The target was the virus tail fibre assembly protein, lambda gpK, from Xenorhabdus.

Target sequence: MLHFRKFSRYPPSNEDEKEIEKRYKAIFYRSEDNQDWYACISKFNNDTYKIKYDSNGIIVAISKDASTICPENGSIVEVELLPDNIDTLGNWQYSNGSIKLRNYTQDELIAHAYEHKKKLLSKANAVIMPLEDAVELDISTVQEITELTKWKRYRVLLNRIDCTTAPDIVWPEQPKE

Starting minibinder: GSKLKEVYLFIQIEEMTEEQRRELEEDMAEYGLVPTEEDGIILLRGKLEEDYKDPPVDWFLNR

Co-folded model of the target and the binder:
Amino acid sequence: MLHFRKFSRYPPSNEDEKEIEKRYKAIFYRSEDNQDWYACISKFNNDTYKIKYDSNGIIVAISKDASTICPENGSIVEVELLPDNIDTLGNWQYSNGSIKLRNYTQDELIAHAYEHKKKLLSKANAVIMPLEDAVELDISTVQEITELTKWKRYRVLLNRIDCTTAPDIVWPEQPKE
Amino acid sequence: GSKLKEVYLFIQIEEMTEEQRRELEEDMAEYGLVPTEEDGIILLRGKLEEDYKDPPVDWFLNR
């Protein structure tokens, strides 16, 4: 399983590279052990996954086709299997030959909780708004009044959530739609 | 020369002169190179015959 570490931009090293840099503003990349990225691409097995991770170990790209990966400021490792639900959104890290869910700092956990609270509030507001209109115009059904009460109670409980207690948050149960 | 080889190159299009951009457009049309942009960097991809020898495009084949 191949592993190329710490690619950075590298100036043209011969006349051919100088010419293509002049013609197309080509960008060359070399790993810390001096491997040229364009030469590395064909060395990978076609059936493996190629994972790019950044200087903090955070996985930022995954592909079976290494040619689609820009190696800039990252490392590329070849793996046979991926964990279920892996993504490239900053939730996963590569460390010591293993893919793991990222350890979050307390500040990051709080930020994630705020984003989750925001999404739930946005959905609740979208459900509540037309129900409130029906009540305000005195054209609501009994079912609409019942749903409005359930969703308003949910919204009150959501607004009371203290995200600074992440990850120890008990989220209120959303009403059934 | 009947065998095709995949080729790829990262380029910084924002630093190109107008003449360089025109040359790029001509080469893309002539050689069937397809650009994909991500974060201000262009990935050129295409297929060239393995025995193609016209510099600088033949550089793609020498890796």
């Amino acid at each position: 399983m191949l592993h190329f570490r710490k690619f950075s931009r590298y100036p043209p090293s011969n006349e051919d590279e100088k010419e293509i840099e002049k013609r197309y503003k080509a960008i060359f990349y070399r790993s810390e052990d001096n491997q040229d990225w364009y030469a590395c691409i064909s060395k990978f097995n076609n059936d493996t996954y190629k994972i790019k991770y950044d200087s903090n170990g955070i996985i930022v790209a995954i592909s079976k086709d290494a040619s689609t990966i820009c190696p800039e400021n990252g490392s590329i490792v070849e793996v046979e299997l991926l964990p279920d639900n892996i993504d490239t959104l900053g939730n996963w890290q590569y460390s010591n030959g293993s893919i793991k869910l990222r350890n979050y700092t307390q500040d990051e956990l709080i930020a994630h909780a705020y984003e989750h609270k925001k999404k739930l509030l946005s959905k609740a507001n979208a459900v509540i708004m037309p129900l409130e209109d029906a009540v305000e115009l005195d054209i609501s059904t009994v079912q609409e009044i019942t749903e409005l009460t359930k969703w308003k109670r949910y919204r009150v409980l959501l607004n009371r959530i203290d995200c600074t207690t992440a990850p120890d948050i008990v989220w209120p149960e959303q009403p059934k739609e | 020369g009947s065998k095709l080889k995949e080729v790829y190159l990262f380029i910084q299009i924002e630093e190109m002169t107008e003449e360089q951009r025109r040359e790029l457009e001509e080469d893309m049309a002539e050689y069937g190179l397809v650009p994909t942009e991500e974060d201000g960097i262009i990935l050129l991809r295409g297929k060239l015959e393995e025995d193609y020898k016209d510099p600088p495009v033949d550089w793609f084949l020498n890796r």

Every structure and every effect on binding described here was predicted by computer rather than measured.

The first trial, L9Y, reduced predicted binding relative to the starting design, which served as the baseline. L9, in the binder's first strand, had nestled among target I20, Y24, A26 and Y38. The tyrosine variant could not be placed reliably on the target, perhaps because this largely nonpolar pocket had little room for a ring and its hydroxyl.

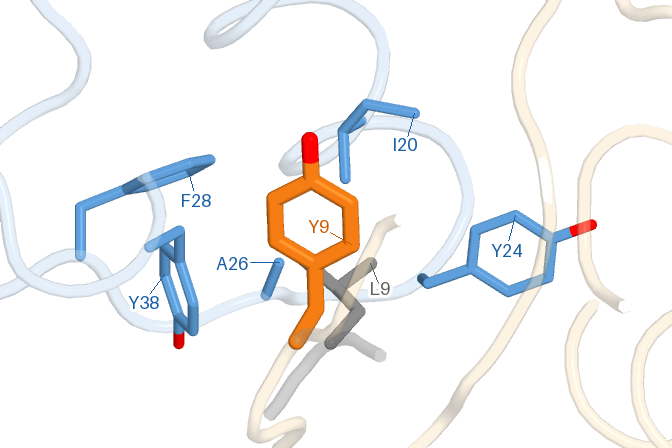
L9Y beside target I20, Y24, A26 and Y38, with the old side chain in gray, the new one in orange and target residues in blue. Throughout, dashed lines are the polar contacts of just the one model drawn; only those that persist from model to model count as bonds in the text.

D27E, in the binder's first helix, ranked far lower. The aspartate had formed a salt bridge with target R23 while hydrogen-bonding to and resting against target Y24. Glutamate kept the charge but gave no dependable complex, suggesting that one extra methylene carried the carboxylate out of position.

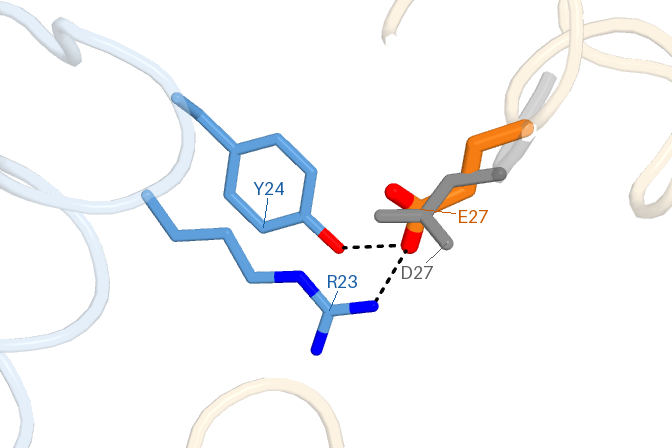
D27E with target R23 and Y24.

With L9F, the design was expected to be a weaker binder, and its placement was uncertain. Phenylalanine lacks tyrosine's hydroxyl, so polarity alone was unlikely to explain the earlier loss. Leucine's branched shape probably fitted between target I20 and Y38 better than a flat ring.

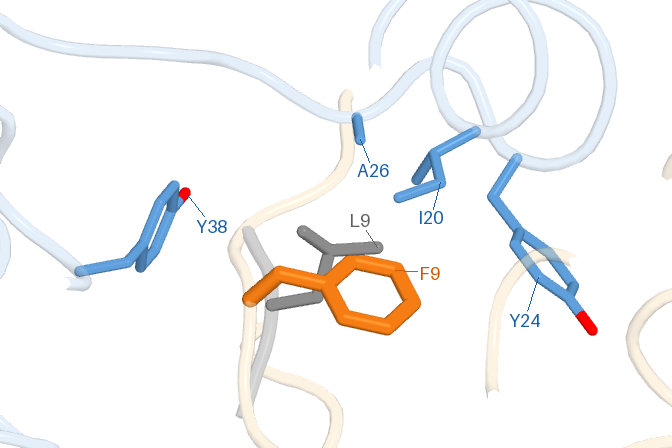
L9F among target I20, Y24, A26 and Y38.

The replacement I11W made the design much less likely to bind, by the model. In the binder's first strand, I11 had lain against target Y24 and A26. No clear binding mode emerged with tryptophan, whose bulk may have held the strand away from the target.

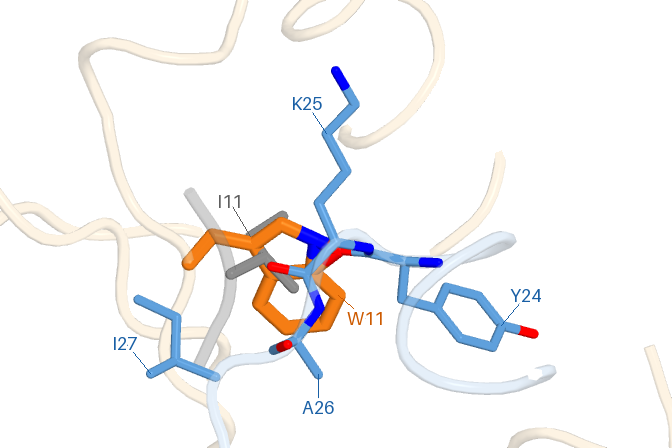
I11W alongside target Y24, K25, A26 and I27.

Predicted binding was essentially unchanged by P56Y, and the baseline stayed. The proline, in a binder loop, had touched target I20 and R23, whereas tyrosine met only R23. Elsewhere, binder R63 gained salt bridges with target E17 and D36, but the rearrangement brought no net advantage.

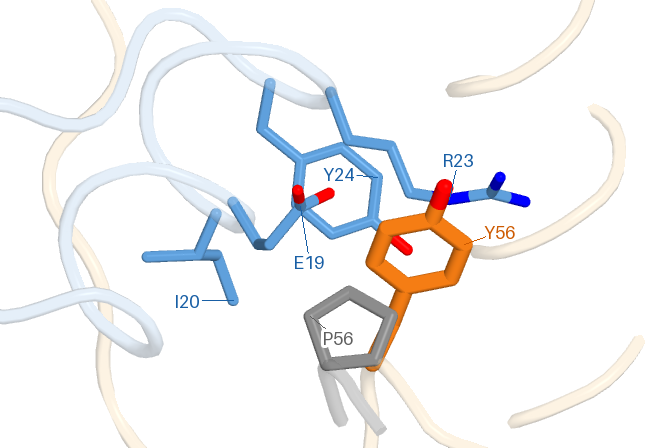
P56Y near target E19, I20, R23 and Y24.

Q12F sharply reduced predicted binding. Q12, in the binder's first strand, had made a main-chain hydrogen bond with the backbone of target K25 and leaned on target I27. Phenylalanine could in principle have done both, yet its complex was unresolved. A large nonpolar ring may have been ill suited to the neighbourhood of target R9 and K25.

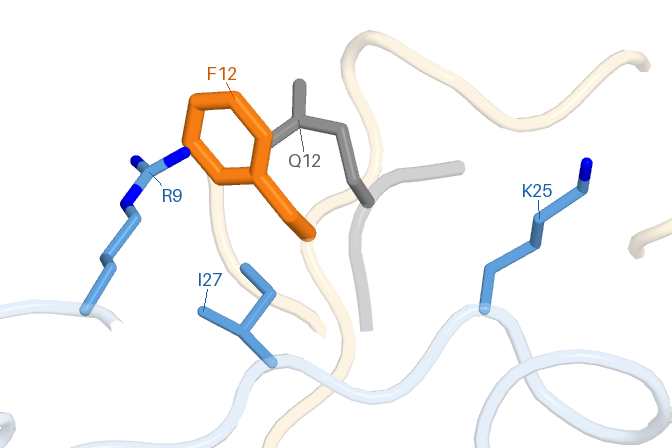
Q12F with target R9, K25 and I27.

L9W ranked lower than the baseline, with no trustworthy arrangement to replace leucine's packing against target I20, Y24, A26 and Y38. All three aromatic replacements at binder position 9 had now lost ground, consistent with a pocket sized for a smaller aliphatic side chain.

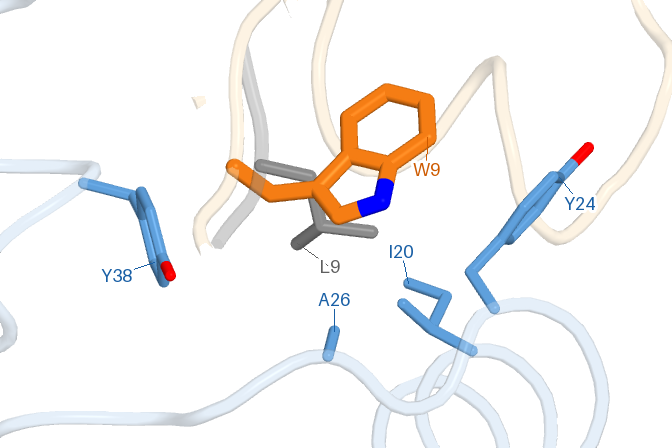
L9W among target I20, Y24, A26 and Y38.

Q12D improved predicted binding and was carried into the baseline. Aspartate preserved the backbone hydrogen bond to target K25 and the contact with target I27, and added a salt bridge to target R9. Binder Q20 also came against target K25, and binder F60 against target Y24. Charge pairing, which neither glutamine nor phenylalanine could offer, was a plausible source of the gain.

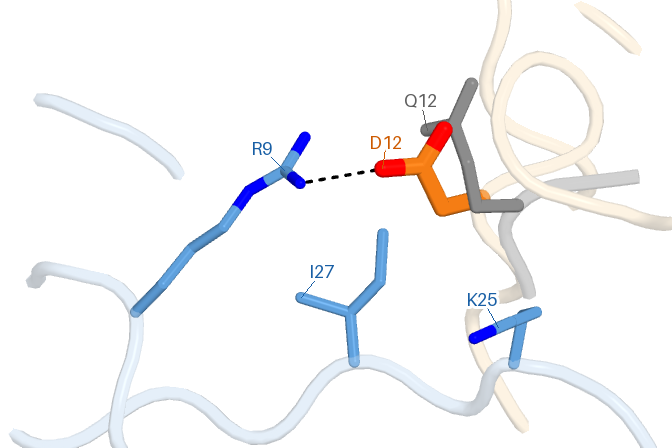
Q12D with target R9, K25 and I27.

On this baseline, M16R was expected to give a much weaker binder. From a binder loop, methionine had covered target Y24 and K25. The arginine variant had no well-defined position on the target. It presumably suffered from trading a flexible nonpolar side chain for a positive charge beside a lysine.

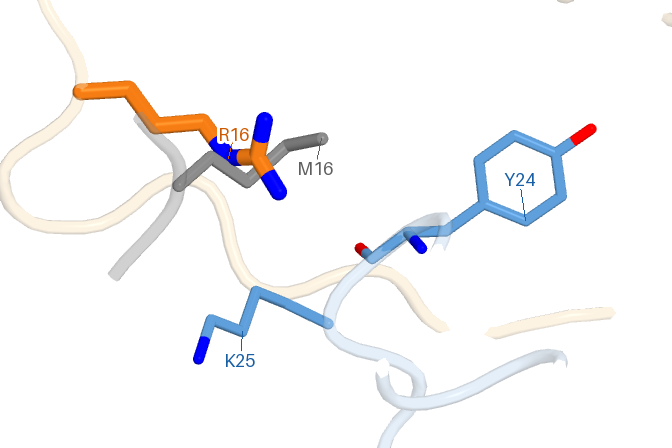
M16R, laid onto the earlier design's pose, with target Y24 and K25.

F60W, in the binder's second helix, ranked far below the baseline. Phenylalanine had rested on target I20 and Y24, but tryptophan kept no consistent contact with the target. Binder P56 picked up target E19 and I20, while binder F10 lost target P71. The larger ring apparently could not occupy the same spot on the target's helix.

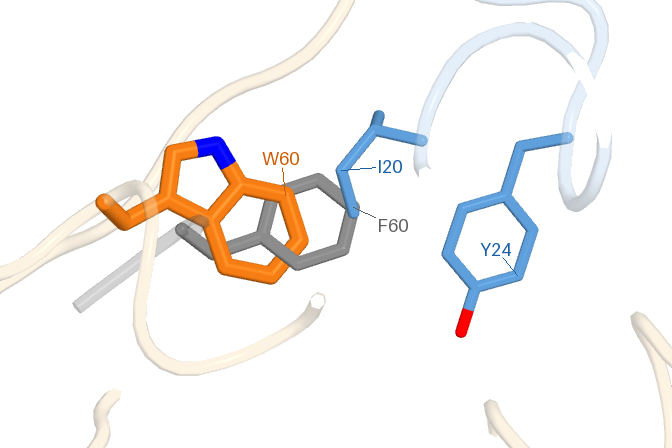
F60W with target I20 and Y24.

Predicted binding fell steeply with I11R. The binder's isoleucine had sat against target Y24, and with arginine the complex could not be modelled with confidence. Taken with I11W, this suggested a need for a compact nonpolar residue, with positive charge near target K25 a possible further penalty.

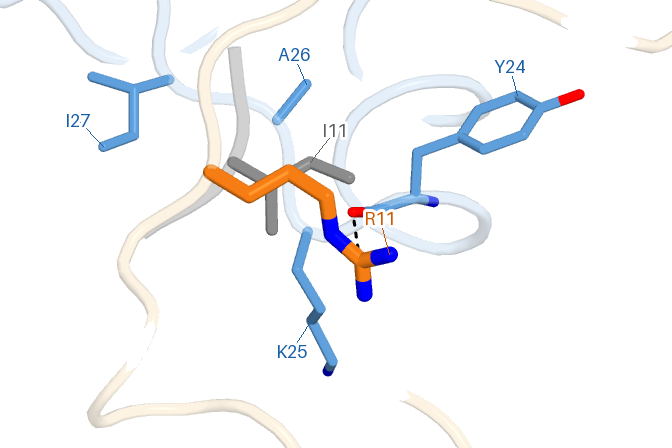
I11R alongside target Y24, K25, A26 and I27.

E23I made the design more likely to bind, by the model, and joined Q12D in the baseline. Glutamate, in the binder's first helix, had only grazed target R23, whereas isoleucine settled against target R23 and Y24. An arginine offers a hydrocarbon stem as well as a charge, and here nonpolar packing seemed worth more than a nearby acid that formed no salt bridge.

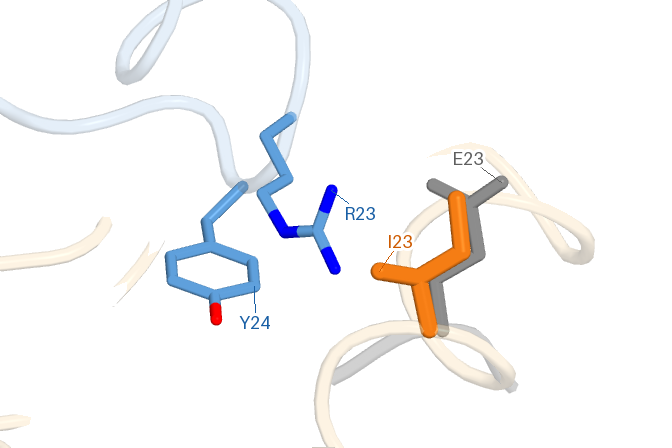
Binder E23I with target R23 and Y24.

R63A ranked about level with the baseline and was not kept. The binder's terminal arginine had touched target Y38, while alanine found no lasting partner. That contact therefore appeared dispensable.

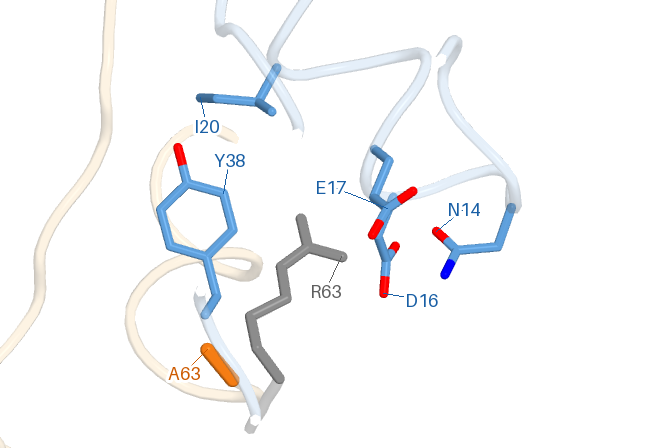
R63A with target D16, E17, I20 and Y38.

P56W left predicted binding about where it was, so the binder's loop kept its proline. In this baseline proline touched only target R23, and tryptophan reached target I20 as well. Binder W59 also gained target Y38, and binder R63 formed a salt bridge with target E17. As with P56Y, new contacts did not translate into a higher rank.

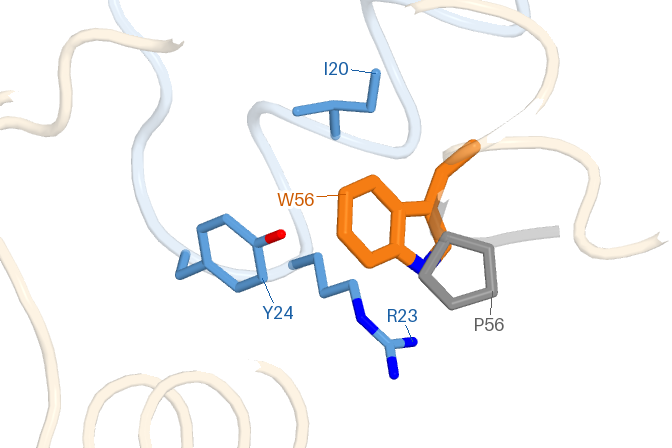
P56W near target I20, R23 and Y24.

Q20Y greatly reduced predicted binding. From the binder's first helix, glutamine had hydrogen-bonded to the backbone of target K22 and lain along target K25. Tyrosine yielded no convincing complex, probably because its rigid ring could not put a hydrogen-bonding group where the amide had been.

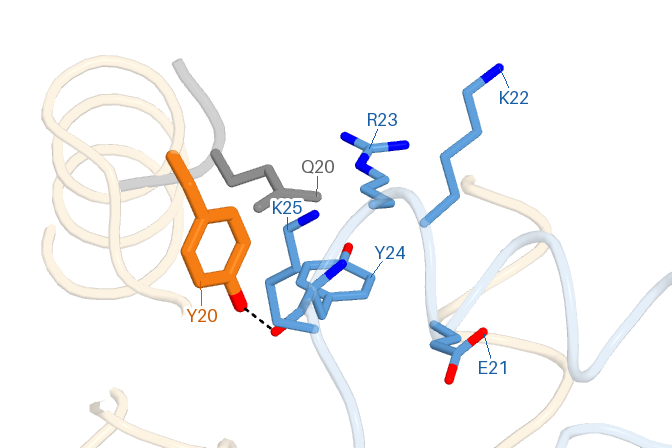
Q20Y beside target K22, R23, Y24 and K25.

I13A ranked higher and entered the baseline. Neither isoleucine nor alanine at this binder loop position made persistent contact with the target, although binder V57 now met target E19, I20 and R23. The local contacts did not explain the gain, which may have been indirect.

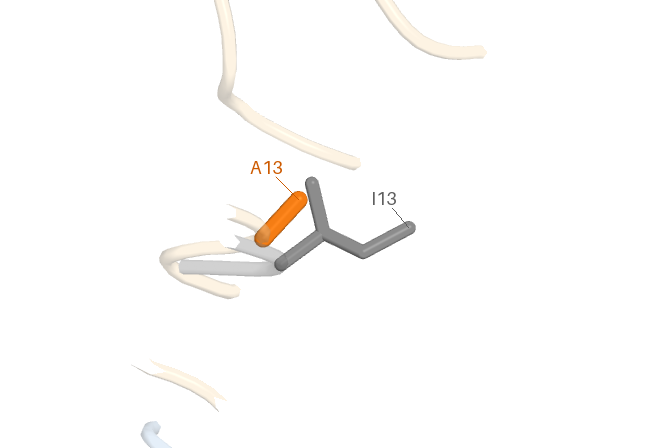
I13A, with no target residue close enough to be drawn.

The best design overall carried Q12D/I13A/E23I. It ranked far above the starting design, and its interface was predicted with confidence.

Final sequence: GSKLKEVYLFIDAEEMTEEQRRILEEDMAEYGLVPTEEDGIILLRGKLEEDYKDPPVDWFLNR

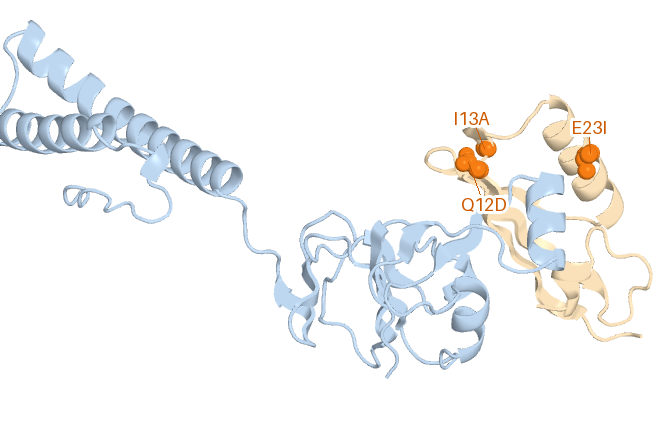
The whole final complex, with the target in pale blue, the binder in pale orange and the side chains changed by Q12D/I13A/E23I as orange spheres.

For this target, the predictions favored a binder strand whose backbone paired with target I27 and K25, through binder F10 and D12. Along that strand they preferred aliphatic side chains at positions 9 and 11 and an aspartate at 12, facing target R9. Around target I20 to K25, and especially Y24, they favored nonpolar cover from binder M16, I23 and F60, together with polar groups of the proper reach: binder Q20 for the backbone of target K22, and binder D27 for target R23 and Y24. Binder F10 and W59 supplied broad aromatic packing, and binder R45 paired with target D65, though none of these was varied.

Binder positions 56 and 63 tolerated the replacements tried without benefit, and alanine was preferred to isoleucine at 13. The changes to avoid in the binder, by the predictions, were aromatic rings at 9, 11, 12 and 20, arginine at 11 and 16, and even the conservative enlargements D27E and F60W.